# Edits to a helical minibinder against a nuclease A inhibitor family protein

The binder covers a patch of strands, loops and short helical segments on a nuclease A inhibitor family protein from Cytophagales, where exposed nonpolar side chains lie among polar and charged ones. The target sequence may represent a single domain. All structures and binding effects described here are computed, and experiments would be needed to confirm them.

Target sequence: MTNEEPKSSEPTSENKLFTEQANPLLTDLLYPSESDEPIETVTCYLKQAEPLTVSQIKDWQMLPPSVYVEETPETDFWKPVSTDQDWYGDEEKARTAKFQQLKKLAENELTVRQVFRVGESEMDVYLLGLQKNGERAGIKTKIVQT

Starting design, 92 residues: SLREDFEFYEEAYEKIIKFLEQAEDKEDEFQYIERFLAAYKKLKSIKRKAEKEGDEELVREIEELLKEFEEQEEKNKDKFEEYEEFEKRKRS

At the outset, the binder's first helix lies along target residues M62 to P65, its second covers target Y45 and M62, and its third reaches target T19, N23, T43 and E135. Every edit is to the binder, and each mutant is made from and compared with the best design so far.

(1) K41R replaces a second-helix lysine that has no steady contact with the target. Predicted affinity is essentially unchanged, and the edit is not kept. The arginine only grazes target Q61, and binder E34 gains a hydrogen bond to target W60, apparently to little effect.

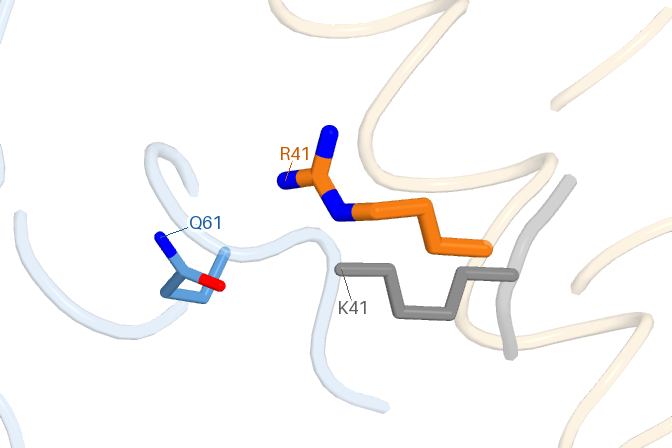
K41R near target Q61, with the old side chain in gray, the new one in orange and target residues in blue. These views use one predicted model apiece and draw its polar contacts as dashes; the text follows the consensus of the predictions, so the two can differ.

(2) A38N changes a second-helix alanine that rests against target M62. Predicted affinity increases greatly, and this becomes the best design so far. The asparagine hydrogen-bonds to the backbone of target W60 and lies against Q61 and M62. Binder E34 also bonds to target W60, while binder K42 bonds to target Q61 and meets L63. The small amide probably anchors the helix by pairing with a backbone group that alanine's methyl cannot satisfy.

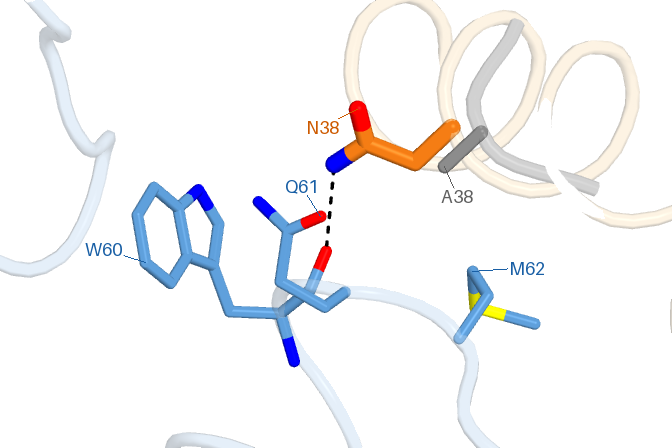
A38N with target W60, Q61 and M62.

(3) K41Q+E87L removes a lysine now close to the like charge of target K140 and a third-helix glutamate that hydrogen-bonds to target T43. The predicted effect is negative, so the pair is dropped. Q41 finds no steady partner, L87 hardly reaches T43, and binder K90 loses its backbone hydrogen bond to target T19. The lost bonds may outweigh any relief of repulsion.

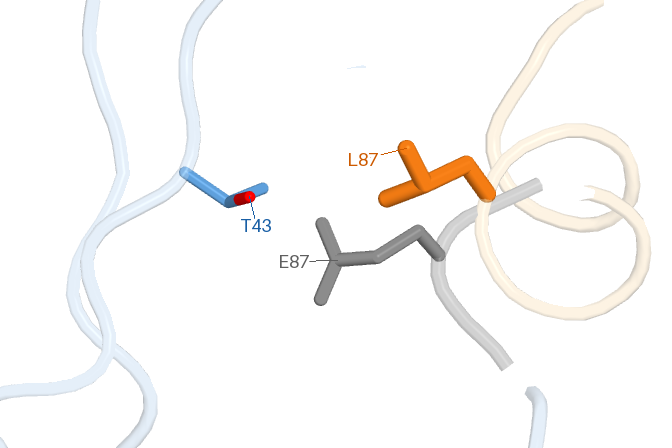
E87L with target T43.

(4) E27D+R35K shortens two second-helix side chains. E27 forms a salt bridge with target K47, while R35 hydrogen-bonds to target Y45 and lies against Y45 and M62. The pair is predicted to be beneficial and is carried forward. D27 retains its salt bridge, and K35 keeps both packing partners while trading the hydrogen bond for a salt bridge with target D59. Binder R91 also settles against target T19. The new charge pair is a plausible cause, although neither edit is tested alone.

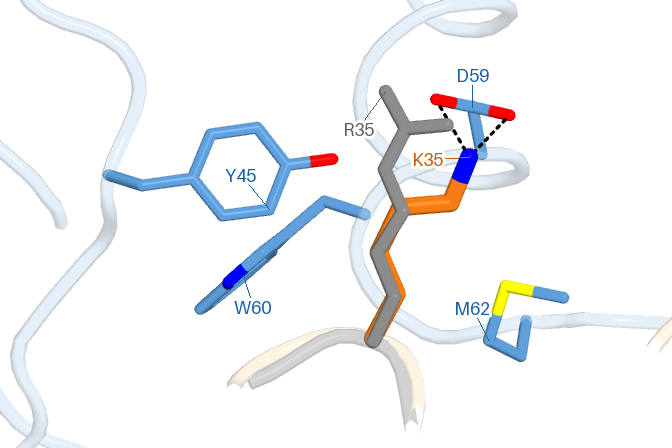
R35K with target Y45, D59, W60 and M62.

(5) A39S+E87F alters a second-helix alanine touching target M62 and the glutamate bonded to target T43. Predicted affinity decreases sharply, and both edits are discarded. S39 makes only faint contact with M62, and F87 leans on T43 without a hydrogen bond. Binder I16 and K42 lose contact with target M62 and L63, respectively, and binder K90 loses its salt bridge to target E135. Both ends of the interface appear to loosen.

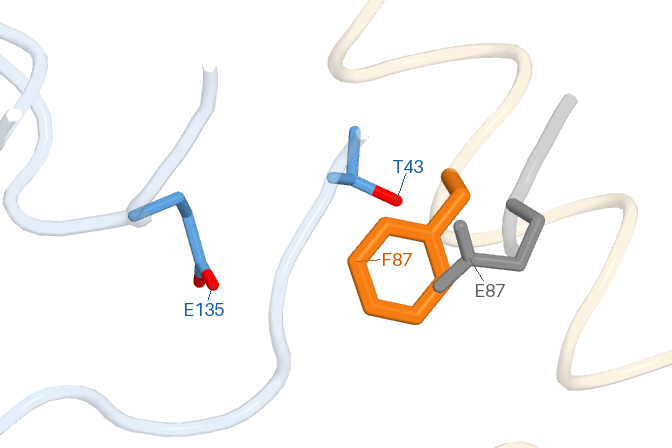
E87F with target T43 and E135.

(6) K90L replaces a third-helix lysine that contacts target T43 and forms a salt bridge with E135. The edit is predicted to be neutral and is not adopted. Leucine still meets T43 and makes a backbone hydrogen bond to target T19, while binder R91 loses contact with T19. The salt bridge seems dispensable, perhaps because exposed charge pairs often contribute little.

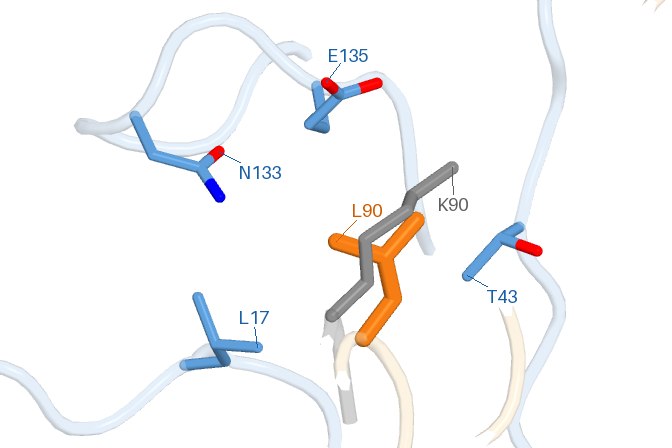
K90L with target L17, T43, N133 and E135.

(7) Q31W+R91I changes a second-helix glutamine resting on target Y45 and a third-helix arginine touching target T19 and T43. The combination is expected to reduce affinity greatly and is rejected. The mutant cannot be placed reliably on the target, so no contacts explain the loss.

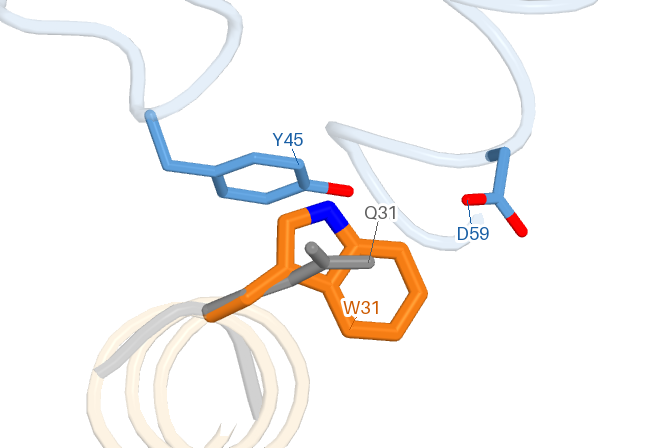
Q31W with target Y45 and D59, the mutant overlaid on the earlier design's pose.

(8) Q31R puts a positive charge on the residue beside target Y45. Predicted affinity stays about the same, and glutamine is retained. Arginine also lies against Y45, suggesting that its hydrocarbon stem does the same job.

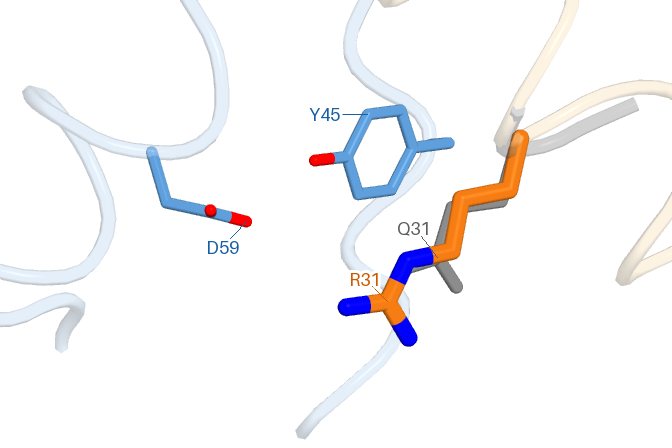
Q31R with target Y45 and D59.

(9) Q31W+S92K combines tryptophan at the target Y45 contact with a change to the terminal serine, which only brushes target L17 and E20. The predicted effect is strongly negative, and the mutant is set aside. Again, no dependable binding arrangement emerges. Tryptophan is shared with mutant 7, so its bulk is suspect, though it never appears alone.

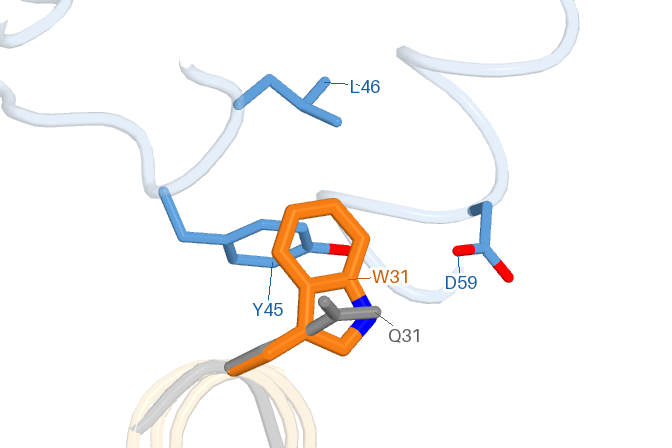
Q31W with target Y45, L46 and D59, the mutant overlaid on the earlier design's pose.

(10) K35R+R91N restores arginine where lysine pairs with target D59 and shortens the residue touching target T19 and T43. This is predicted to be highly deleterious and is not kept. R35 regains its hydrogen bond to target Y45 but lacks the D59 salt bridge, and N91 merely skims target L17, T19 and T43. Either loss could matter, and together they appear to outweigh binder K41 moving away from target K140.

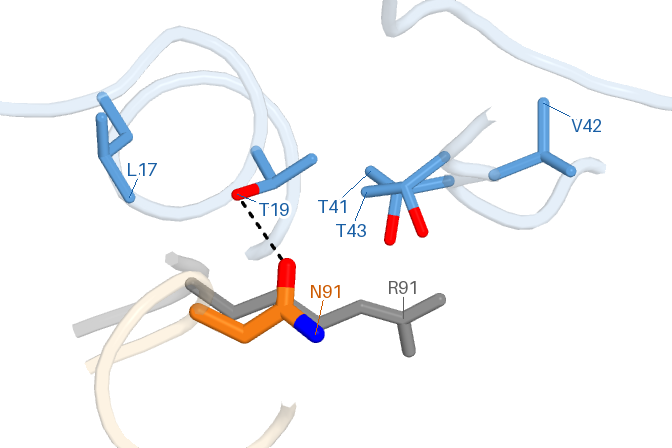
R91N with target L17, T19, T41, V42 and T43.

(11) Y9V+K90R replaces a first-helix tyrosine that hydrogen-bonds to the backbone of target M62 and lies against M62 and P64, along with the lysine paired with target E135. Predicted affinity decreases steeply, and the pair is dropped. The binder's position becomes uncertain. Valine has neither tyrosine's reach nor its hydroxyl, making it the likelier cause, although K90R is not excluded.

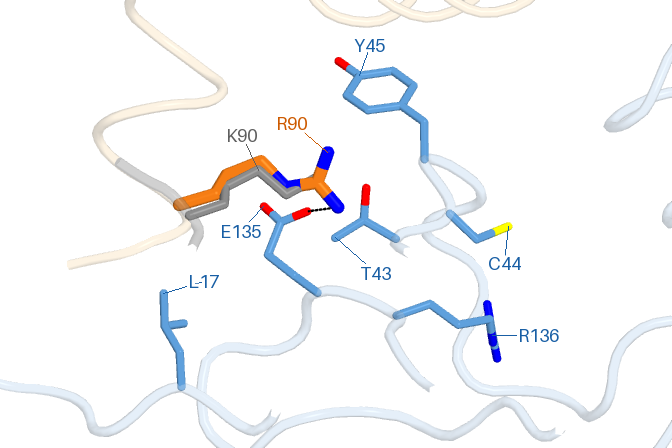
K90R with target L17, T43, Y45 and E135.

(12) Q31D places a short acidic side chain at the contact with target Y45. The edit is expected to reduce affinity markedly and is discarded. Aspartate still touches Y45, and binder R91 loses contact with target T19, which hardly explains so large an effect. Burial of the carboxylate or repulsion from nearby target D59 may contribute.

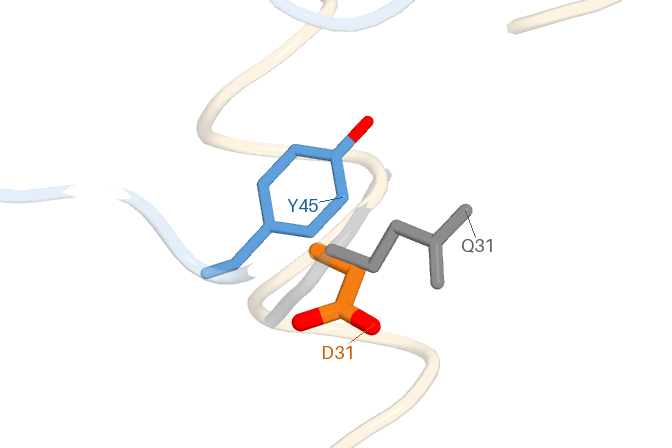
Q31D with target Y45.

(13) Y9T+E34K changes the tyrosine bonded to target M62 and a second-helix glutamate that contacts target Y45 and hydrogen-bonds to W60. The predicted effect is severely negative, so neither edit is retained. No trustworthy model of the complex results. Threonine is probably too short to replace tyrosine, and lysine cannot accept a hydrogen bond as glutamate does, so either may be responsible.

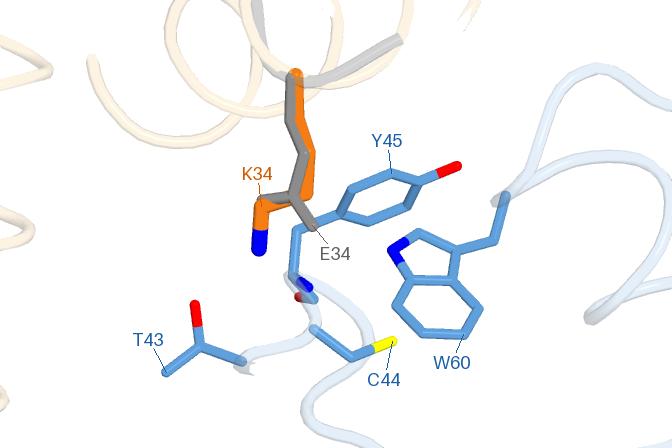
E34K with target T43, C44, Y45 and W60, the mutant overlaid on the earlier design's pose.

(14) Q31I substitutes a branched nonpolar residue for the glutamine on target Y45. It is predicted to be neutral, leaving the best design so far in place. Isoleucine maintains the contact, suggesting that glutamine's amide is not required.

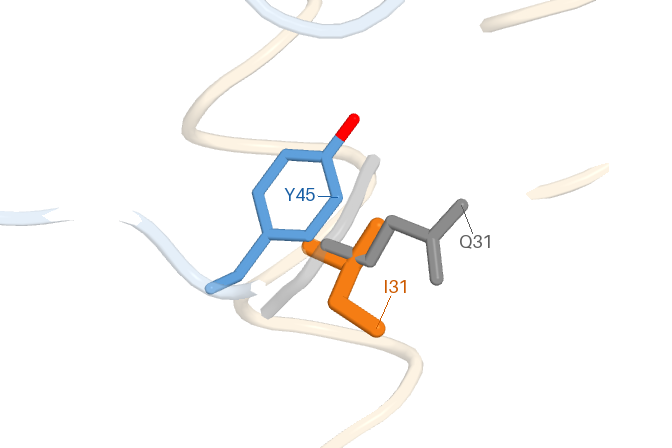
Q31I with target Y45.

(15) F8H+K41R alters a first-helix phenylalanine spanning target M62, L63, P64 and P65, and the lysine near target K140. Predicted affinity decreases greatly, and the mutant is rejected. Its placement on the target is unresolved. K41R alone is neutral in mutant 1, albeit in an earlier background, which points toward histidine being too polar for this nonpolar loop.

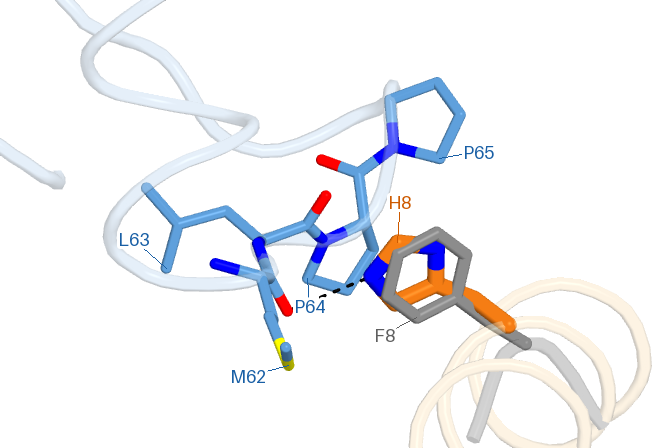
F8H with target M62, L63, P64 and P65.

(16) E34R+F86H changes the glutamate at target Y45 and W60 and a third-helix phenylalanine that scarcely reaches target E135. The pair is predicted to be strongly deleterious and is dropped. The modelled complex is too uncertain to show new contacts. As in mutant 13, the charge at binder position 34 is reversed, a possible cause that neither mutant isolates.

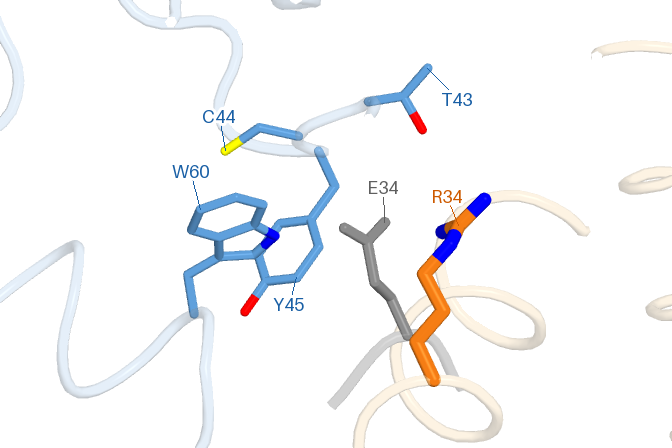
E34R with target T43, C44, Y45 and W60.

(17) Q31K+K42R changes the glutamine on target Y45 and a second-helix lysine that hydrogen-bonds to target Q61 and touches L63. The combination is expected to enhance affinity and becomes the best design so far. K31 stays against Y45. R42 keeps the lysine's contacts and adds hydrogen bonds to the target's Q61 backbone and Y126, plus a salt bridge with D124. Binder K35 gains a bond to the backbone of target D59, binder K90 shifts from target T43 toward L17 and E20, and binder R91 leaves target T19. Arginine's ability to engage several partners at once probably helps, although the edits are not separated.

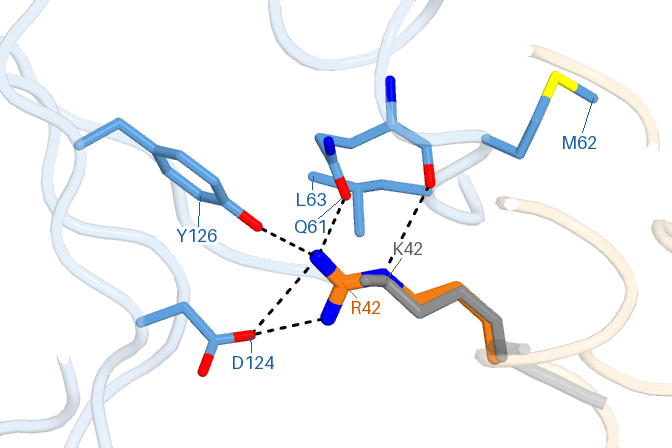
K42R with target Q61, M62, L63, D124 and Y126.

(18) E87W replaces the glutamate that hydrogen-bonds to target T43. Predicted affinity decreases, and the edit is not kept. Tryptophan rests on T43 without that bond. Binder E34 gains a bond to the backbone of target Y45, but binder K90 and R91 lose theirs to target E20 and T41. Consistent with mutants 3 and 5, nonpolar contact seems a poor substitute for glutamate's hydrogen bond.

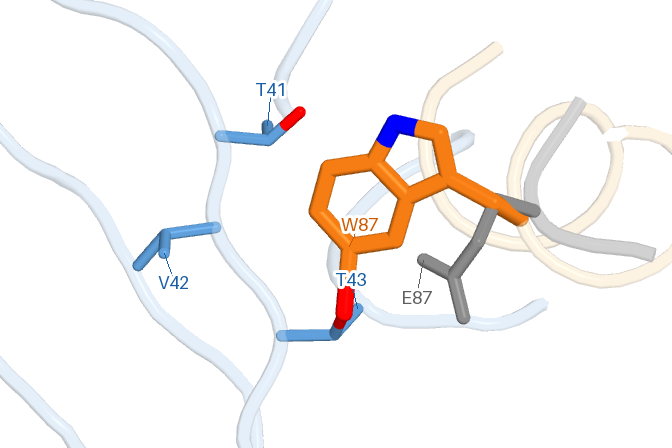
E87W with target T41, V42 and T43.

The best design overall is mutant 17, which carries E27D+Q31K+R35K+A38N+K42R. Its interface is modelled with confidence, and its predicted affinity is far higher than that of the starting design.

Final design: SLREDFEFYEEAYEKIIKFLEQAEDKDDEFKYIEKFLNAYKRLKSIKRKAEKEGDEELVREIEELLKEFEEQEEKNKDKFEEYEEFEKRKRS

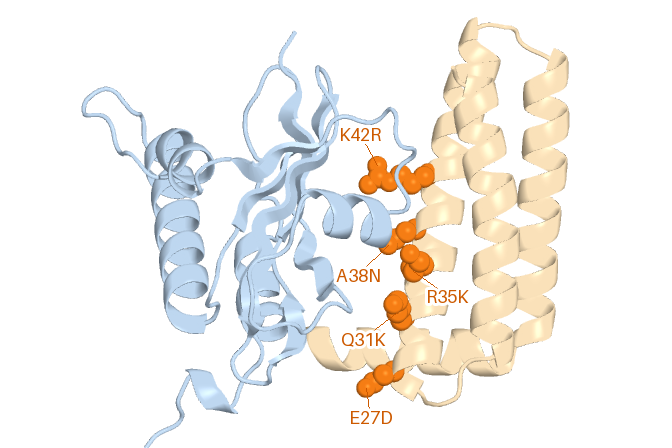
The final complex, with the target in pale blue, the binder in pale orange and side chains that differ from the start as orange spheres.

The predictions favor a binder that covers the target's M62 to P65 loop with nonpolar groups and pairs with the polar groups beside it. Aromatic F8 and Y9, supported by I16 and A39, provide the cover. On the second helix, a small amide at position 38 bonds to the backbone of target W60 and gives the clearest single gain. The favored design also has lysine at 35 for target D59, arginine at 42 for target Q61, D124 and Y126, and glutamate at 34 for target W60. On the third helix, glutamate at 87 is preferred opposite target T43. Binder positions 31, 41 and 90 allow some variation.

The predictions argue most directly against aspartate at binder position 31 and tryptophan at 87. On evidence from paired edits only, they also disfavor tryptophan at 31, other nonpolar residues at 87, positive charge at 34, serine at 39, and smaller replacements for F8, Y9 or R91.